Reading a two-helix binder against a ribonuclease H-like protein from rose

The target is a putative ribonuclease H-like domain-containing protein from Rosa: MARHDEYMQANRSAAISFQDRSQPKKHWTPPADGFLKLNADGSFLPSIPYGGTGGVIRDSHGQFIAGFSCRMEFVSSPLHIELLALKNGLELLQAMQITRAVVESDCLLAVQAINLTVGELSSLSALITDLQSLLAATTEVELYFVPRQANVVAHRLASCSYESNINVDWFVNAPKFISDALMYDFHRI
The binder is a 63-residue minibinder, and it starts as: SQRERDLREAEAMAEGLVLLARLLARVIEAAGDDEDDQEIVEDEREFFRANLDAYRRYKREHL

Co-folded model of the target and the binder:
């Protein structure tokens, strides 16, 4: 009885978050003071047997803290690369010892696959289980869906991995090719 | 063997598709008639379709 009610409320909460988007502009917003925000995205090209992950970490003032761009071999599907992008980002948060974070993805089904519990776990891949463990291991972290317009920096970083064929992490200083996307997000704060 | 690894990967992809289909059905029901929500629904339908196409391609190329 209580378990069924919790399941129904979790599903309604996901639907409510989906339906709570009332703003006419769909732009990136900074996290609350004391939190960092990770945006992650994956890039999958069906004709090529690899994909790219990208992510950016920014503070409550919109300042760039860190980012990554990774080429991933043997990617089998769009779902696969989206989950890998989130995993790369969560592992970066952990390596940086960040304990209070907001994580955003522009793939609603991936967010729901990770946030839903119980009956779905018996059919989930090891990758989804790893992501759930990484979230649970972080002191205060939540994963949310955002529209694509709020995830542009991560998208460019994911696409960069395909073009440059180089895995890169940046700390403190952002690469120039995302400067305009970072400034666009900053001016919308 | 390589064939056994390929079969296991295809199975995992199929399990992922079943999960995505169930989640997509819930998203469609939750969206109702709202036009902004329907735009998101269409994006997620396309995501599901892309995963289905990847699964079909994998089976053709490996099985």
């Amino acid at each position: 009885m209580a378990r069924h009610d919790e399941y129904m409320q979790a599903n309604r909460s996901a639907a409510i978050s989906f339906q709570d988007r009332s703003q006419p502009k769909k732009h990136w917003t900074p996290p609350a003071d004391g939190f960092l925000k990770l945006n992650a995205d994956g890039s999958f090209l069906p004709s090529i047997p690899y994909g790219g992950t990208g992510g950016v970490i920014r503070d409550s003032h919109g300042q760039f803290i860190a980012g990554f761009s990774c080429r991933m071999e043997f990617v089998s599907s769009p779902l696969h690369i989206e989950l890998l992008a989130l995993k790369n980002g969560l592992e970066l948060l952990q390596a940086m010892q960040i304990t209070r974070a907001v994580v955003e993805s522009d793939c609603l089904l991936a967010v729901q696959a990770i946030n839903l519990t119980v009956g779905e776990l018996s059919s989930l891949s090891a990758l989804i289980t790893d992501l759930q463990s990484l979230l649970a291991a972080t002191t205060e972290v939540e994963l949310y869906f955002v529209p694509r317009q709020a995830n542009v920096v991560a998208h460019r970083l994911a696409s960069c991995s395909y073009e440059s064929n180089i895995n890169v992490d940046w700390f403190v200083n952002a690469p120039k090719f995302i400067s305009d996307a970072l400034m666009y997000d900053f001016h919308r704060i | 063997s390589q064939r056994e690894r390929d079969l296991r990967e295809a199975e995992a992809m199929a399990e992922g598709l079943v999960l995505l289909a169930r989640l997509l059905a819930r998203v469609i029901e939750a969206a109702g008639d709202d036009e902004d929500d329907q735009e998101i629904v269409e994006d997620e339908r396309e995501f599901f379709r892309a995963n289905l196409d990847a699964y079909r391609r994998y089976k053709r190329e490996h099985l």

Where do the two meet? In the modelled complex, two binder helices lie across the target. From helix 1, L20 packs on the target's L79 and L109, L23 on Q112 and A113, and V27 on F18 and L108, while E9 hydrogen-bonds to S76. From helix 2, F47 packs among P78, L79, E82, C107 and L109, and I40 sits against F18, R21 and F145. Polar contacts surround this greasy middle: E39 pairs with K26, D43 with R148, E44 bonds to the backbone of L108 and L109, N51 to S77 and the backbone of L79, and R57 to the backbone of P46.

Every structure here is computed, and so is every outcome: a change in binding is something predicted, never something measured. Each mutant is compared with the parent, the best design so far, and an edit is carried forward only if its mutant is predicted to beat that parent.

1. True or false: the G16A mutant binds the target less tightly than the starting design does. Prediction: true, and by a wide margin. G16 is on helix 1 and has no steady contact with the target, so no lost partner accounts for the drop. With alanine there, the binder no longer settles into a trustworthy placement. The contacts leave the reason open, and the starting design remains the parent.

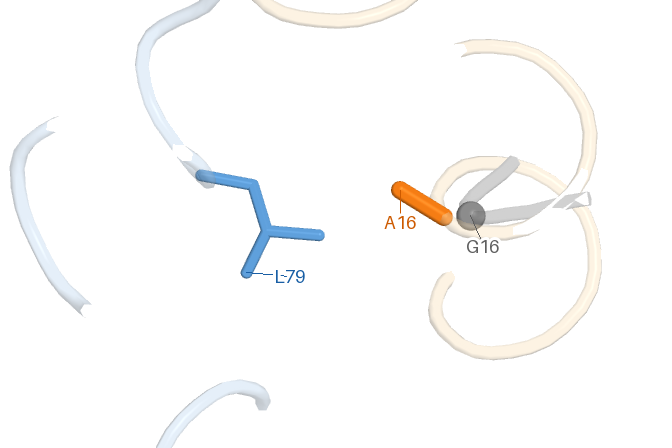
G16A beside the target's L79, with the old side chain in gray, the new one in orange and the target's residues in blue. These views use one predicted model apiece and draw its polar contacts as dashes; the description keeps to bonds found in a majority of the models.

2. Is A50V an upgrade? Prediction: no, a large downgrade. A50 is on helix 2, where its small side chain only grazes the target's P78. Valine is also greasy but bulkier, and the confident placement disappears. One inference is that there is little spare room at this position. The parent is unchanged.

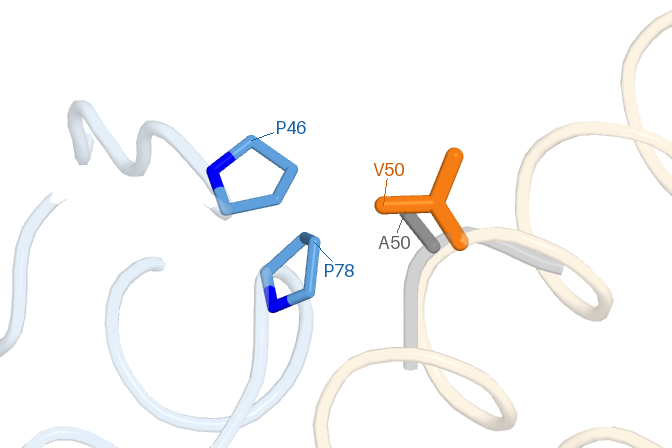
A50V near the target's P46 and P78.

3. I only have budget for mutants that improve binding. Does R22H+D43W qualify? Prediction: it doesn't; binding goes down sharply. R22, on helix 1, has no steady target contact. D43, on helix 2, does: its negative charge pairs with the positive charge of the target's R148. Tryptophan is large and uncharged, so it cannot keep that pairing, which probably contributes to the loss of a dependable pose. The two edits came together, so their shares can't be separated. The parent stays.

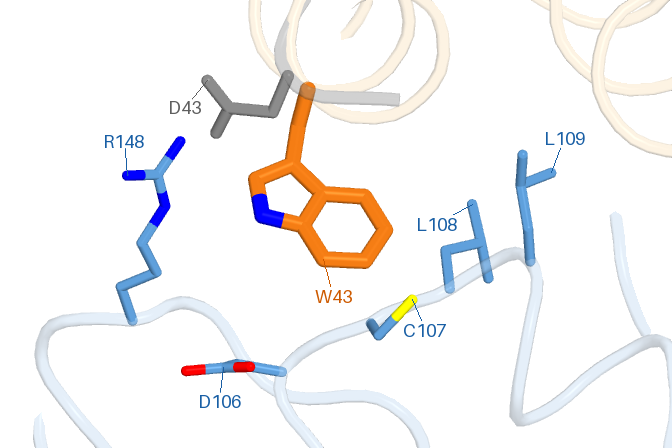
D43W in the neighborhood of the target's D106, C107, L108, L109 and R148.

4. Could you give me your best estimate of whether G16A+R56E strengthens, weakens or preserves binding to the target? Prediction: strengthens, by this estimate. A16 now lightly touches the target's L79, while position 56, on helix 2, has no steady contact as arginine or as glutamate. Elsewhere, A30 comes to pack on F18 and D36 on K26. Remember that G16A alone was predicted to do much worse, so alanine by itself can't take the credit. R56E was never tried alone, and the contacts don't show how it would help. Both edits are carried forward, and this mutant is the new parent.

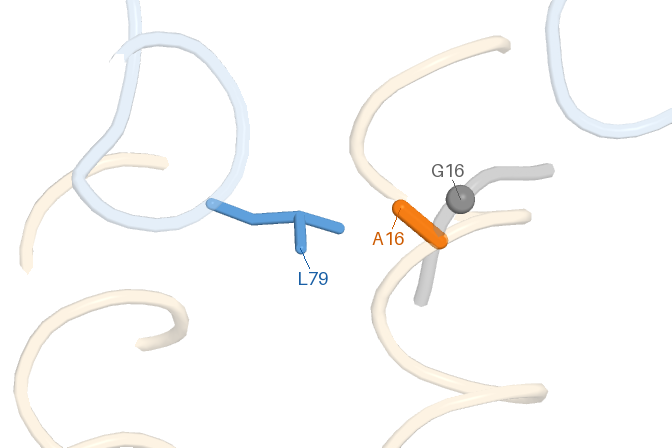
G16A, from the mutant that also carries R56E, beside the target's L79.

5. True or false: the D43V+R57M mutant binds the target less tightly than the parent does. Prediction: true, far less tightly. In the parent, D43 pairs with the target's R148, and the side chain of R57 hydrogen-bonds to the backbone of P46. Valine and methionine are both uncharged and greasy, and neither finds a steady partner. The binder shifts on the target, and L19 leaves L121, A30 leaves F18 and D36 leaves K26. Losing two polar anchors at once is a likely reason, though the pair can't be split. The parent holds.

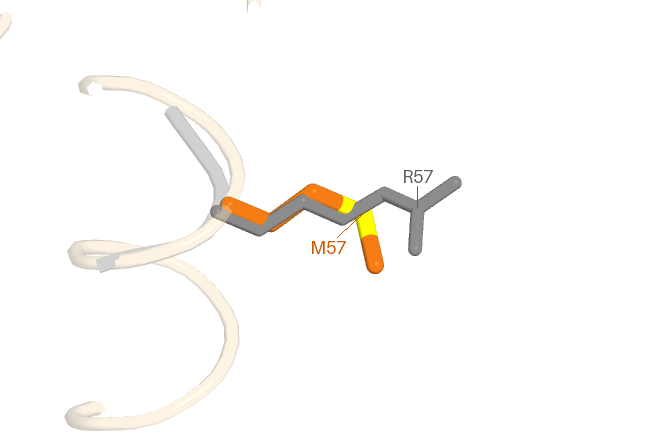
R57M, with the old binder laid onto the new pose and no target residue close enough to draw.

6. Is A21G+E44Q an upgrade? Prediction: no, a steep downgrade. A21, on helix 1, has no steady target contact before or after the edit. E44, on helix 2, is well placed in the parent, with its side chain bonded to the backbone of the target's L108 and L109. As glutamine it only brushes D106, L108 and F145, and E39 loses its salt bridge with K26. Glycine makes a helix more flexible, so A21G may be part of the trouble; this mutant can't say which edit matters more. The parent is kept.

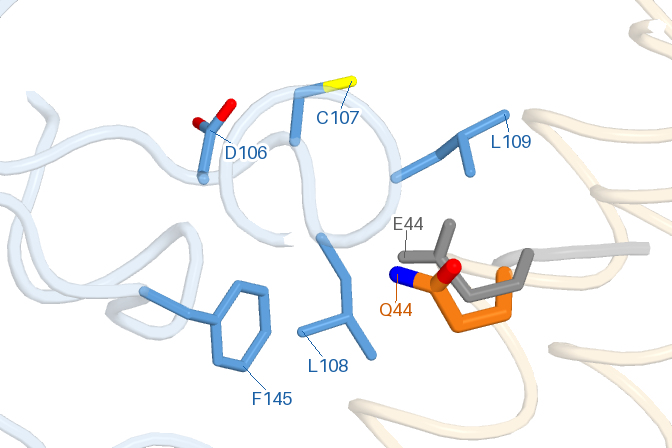
E44Q facing the target's D106, C107, L108, L109 and F145.

7. I only have budget for mutants that improve binding. Does E39V+A50R qualify? Prediction: it doesn't; binding falls a long way. Both positions are on helix 2. E39 forms a salt bridge with the target's K26, and valine has no charge to offer in return. A50 merely skims P78, and arginine puts a long, charged side chain where a tiny one was. Either change could plausibly hurt, and together they leave no reliable placement. The parent is unchanged.

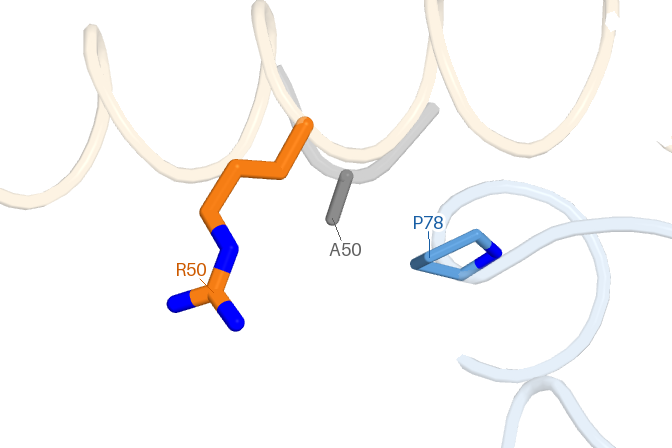
A50R beside the target's P78.

8. Could you give me your best estimate of whether E9K+L23K strengthens, weakens or preserves binding to the target? Prediction: weakens, and heavily, by this estimate. Both edits are on helix 1. E9 hydrogen-bonds to the target's S76, and L23 packs on Q112 and A113. Lysine reverses the charge at 9 and puts a charge in place of a greasy side chain at 23. The likely cost is the lost packing at 23, but E9K came along with it, and the model finds no convincing pose for the pair. The parent remains.

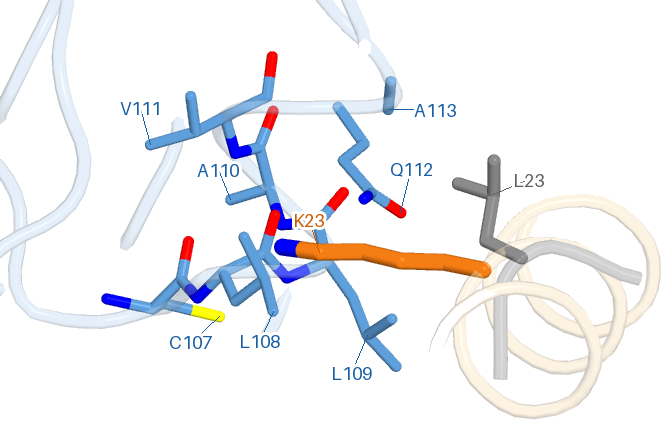
L23K among target residues that include L109, Q112 and A113.

9. True or false: the L20K+L23Q mutant binds the target less tightly than the parent does. Prediction: true, much less tightly. These neighbors on helix 1 both supply greasy contact, L20 to the target's L79 and L109, L23 to Q112 and A113. The edits make one charged and the other polar. Taking two leucines out of the packing probably weakens the hold of the whole helix, and the predicted complex loses its definition. Which leucine matters more isn't shown. The parent stays.

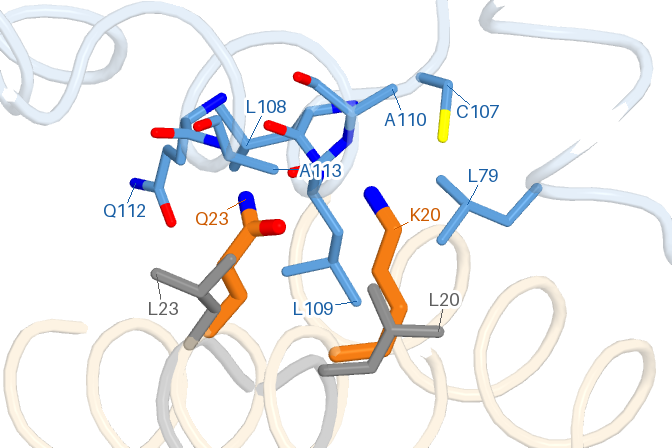
L20K and L23Q near the target's L79, L109, Q112 and A113.

10. Is E15V+A30I an upgrade? Prediction: no, a severe downgrade. Both edits are on helix 1. E15 only just reaches the target's S123, while A30 packs on F18. Isoleucine is as greasy as the alanine it replaces but considerably larger, so crowding against F18 is a reasonable guess. It stays a guess, because E15V was changed too and no firm pose is left to inspect. The parent carries on.

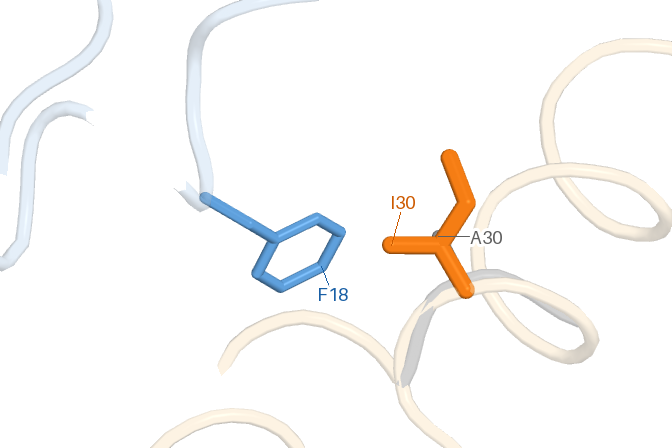
A30I beside the target's F18.

11. I only have budget for mutants that improve binding. Does E9Q+E44Y qualify? Prediction: it doesn't; binding drops markedly. E9, on helix 1, contacts the target's S76, and E44, on helix 2, bonds to the backbone of L108 and L109. Glutamine is close to glutamate in size but has no charge. Tyrosine is a much bigger change, bulky and aromatic, and it may not fit where E44 sits. The binder's position becomes uncertain, and the pair hides which edit is to blame. The parent is retained.

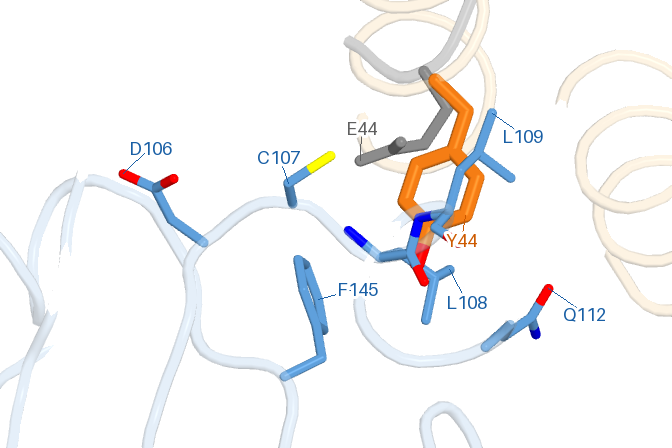
E44Y around the target's D106, C107, L108, L109, Q112 and F145.

12. Could you give me your best estimate of whether D37I+F47N strengthens, weakens or preserves binding to the target? Prediction: weakens, and badly, by this estimate. Both positions are on helix 2. In the parent, D37 packs on the target's F18 and pairs with R21, a charge pairing isoleucine can't make. F47 packs on P78, L79, E82, C107 and L109, the broadest contact of any binder residue, and asparagine is smaller and polar. Losing that large aromatic surface is a probable cause, with D37I possibly adding to it. No credible pose results, and the parent stands.

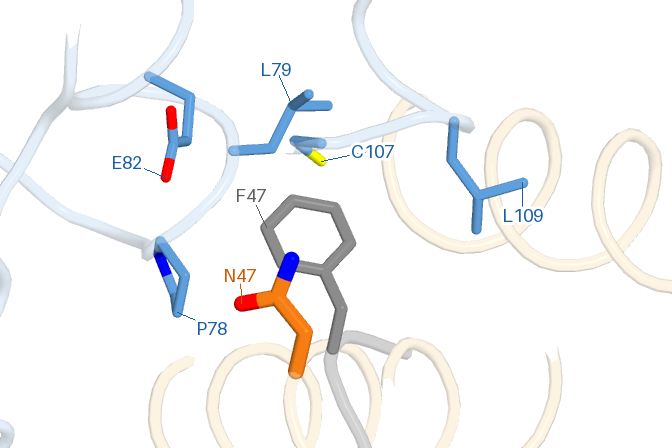
F47N among the target's P78, L79, E82, C107 and L109.

13. True or false: the L23E+E44N mutant binds the target less tightly than the parent does. Prediction: true, and the gap is large. L23, on helix 1, packs on the target's Q112 and A113, and glutamate brings a negative charge to that greasy contact. E44, on helix 2, bonds to the backbone of L108 and L109. Asparagine is polar too, but shorter, so it may not reach as well. The complex can't be placed with confidence, and the two effects stay tangled. The parent is the same as before.

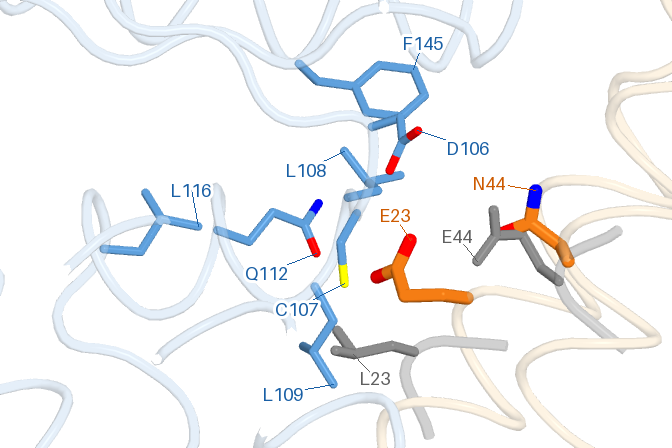
L23E and E44N facing the target's L108, L109, Q112, L116 and F145.

14. Is V18D an upgrade? Prediction: yes, an upgrade. V18 is on helix 1 and has no steady target contact, and neither does the aspartate that replaces it. Nearby, L24 begins to pack on the target's L109, while E9 loses its packing on S76 and D36 its packing on K26. That is a mixed ledger, and it doesn't explain the gain. Since this is a single edit, though, the improvement does belong to V18D. It is carried forward, and the parent now holds G16A, R56E and V18D.

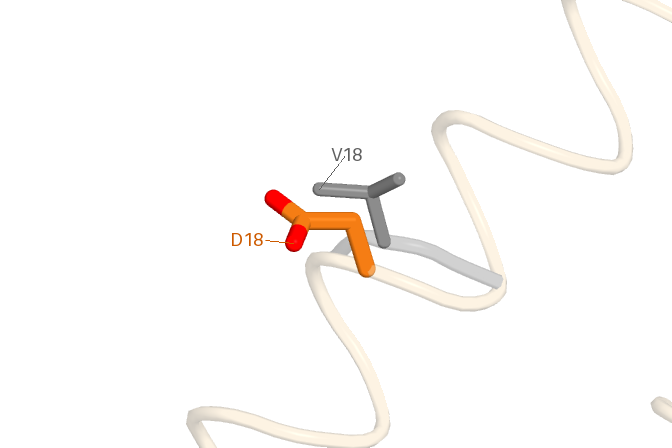
V18D on helix 1, with no target residue close enough to draw.

15. I only have budget for mutants that improve binding. Does E44A+N51Q qualify? Prediction: it doesn't; binding goes down by a lot. Both residues are on helix 2, and both use their side chains to bond to the target's backbone, E44 at L108 and L109, N51 at L79. Alanine can't form such a bond. Glutamine still could, but it is longer than asparagine and may sit poorly beside P78 and L79. The pose is no longer dependable, and the edits aren't separated. The parent is unchanged.

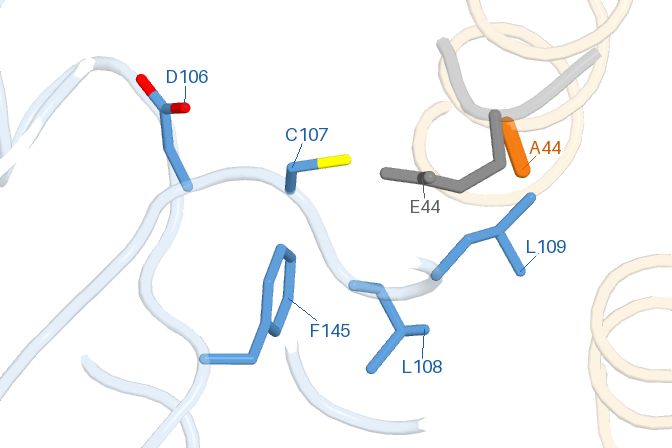
E44A near the target's D106, C107, L108, L109 and F145.

16. Could you give me your best estimate of whether A30S+E44Q strengthens, weakens or preserves binding to the target? Prediction: preserves it, by this estimate. Q44 keeps both the bond to the backbone of the target's L108 and L109 and the packing there, as an uncharged but similarly sized side chain plausibly could. S30, on helix 1, touches F18 and Q19 only lightly, where A30 packed on F18. E39 gains a hydrogen bond to Q149, and R57 packs on P46. E44Q looked poor beside A21G, so its company, or the changed parent, seems to matter. With no gain, neither edit is carried forward.

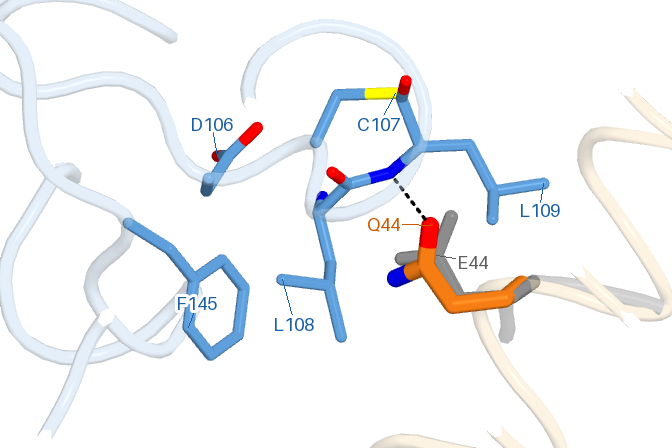
E44Q, from the mutant that also carries A30S, facing the target's D106, C107, L108, L109 and F145.

17. True or false: the L20Y+I40W mutant binds the target less tightly than the parent does. Prediction: true, far less tightly. L20, on helix 1, packs on the target's L79 and L109, and I40, on helix 2, packs on F18 and F145. Both replacements are aromatic and larger than what they replace. The inference is that these pockets are already well filled, so extra bulk pushes the surfaces apart. No steady placement survives, and one edit may matter more than the other. The parent stays.

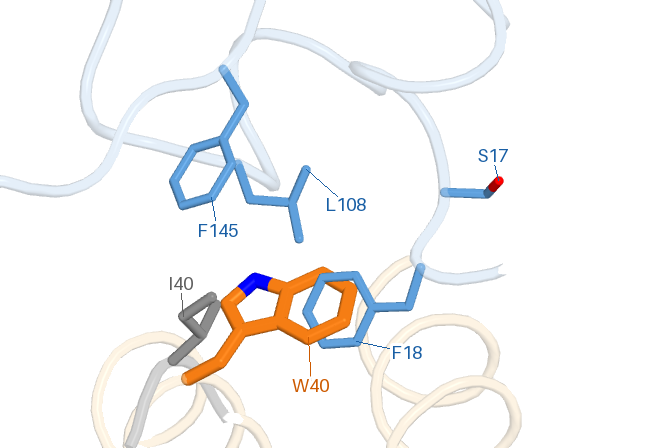
I40W beside the target's S17, F18, L108 and F145.

18. Is D34E an upgrade? Prediction: no, a major downgrade. D34 is in the loop between the helices and has no steady target contact, and E34 has none either. The charge is the same and the side chain only slightly longer, yet the binder shifts on the target and R57 loses its bond to the backbone of P46. A small change in the loop may alter how the helices sit, but the contacts don't establish that. The parent is not replaced.

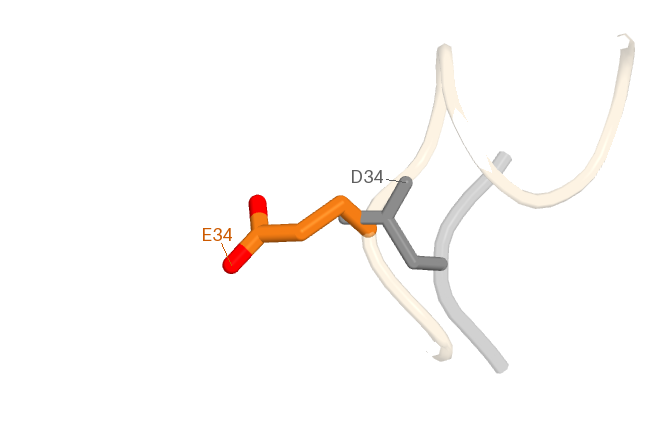
D34E in the loop, with the old binder laid onto the new pose and no target residue close enough to draw.

So which design comes out on top? It is the mutant from question 14, which differs from the starting design by G16A, V18D and R56E and is predicted to bind far better than that start: SQRERDLREAEAMAEALDLLARLLARVIEAAGDDEDDQEIVEDEREFFRANLDAYERYKREHL

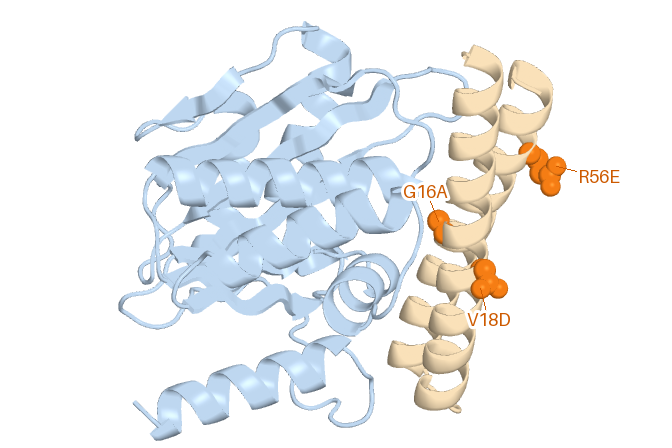
The whole final complex, with the target in pale blue, the binder in pale orange and the side chains that differ from the start as orange spheres.

What, then, does this target want from a binder? The predictions favor a greasy core with polar anchors around it. On helix 1, positions 20 and 23 suit leucine, facing the target's L79, L109, Q112 and A113. Lysine and tyrosine at 20, and lysine, glutamine and glutamate at 23, all came with large predicted losses, though always alongside a second edit. On helix 2, F47 covers the most ground and I40 fills the space by F18 and F145; asparagine at 47 and tryptophan at 40 fared poorly, again in pairs.

Around that core, the predictions favor acids facing the target's basic residues: D43 for R148, D37 for R21, and D36 or E39 for K26. Position 44 wants a side chain that can bond to the backbone of L108 and L109. Glutamate does so, and glutamine held level in one pair but not in another, while alanine, asparagine and tyrosine all sat in losing pairs. N51 and R57 do similar work at L79 and P46.

What is best avoided? Bulk at position 50, where valine lost on its own and arginine lost in a pair, and probably bulk at 30, where serine was tolerated in a pair but isoleucine was not. The loop also deserves care, since D34E alone was costly. Finally, residues away from the target still count: V18D helped on its own, and G16A appeared in a better design only together with R56E. The contacts explain neither result, so both are better treated as observations to test than as rules.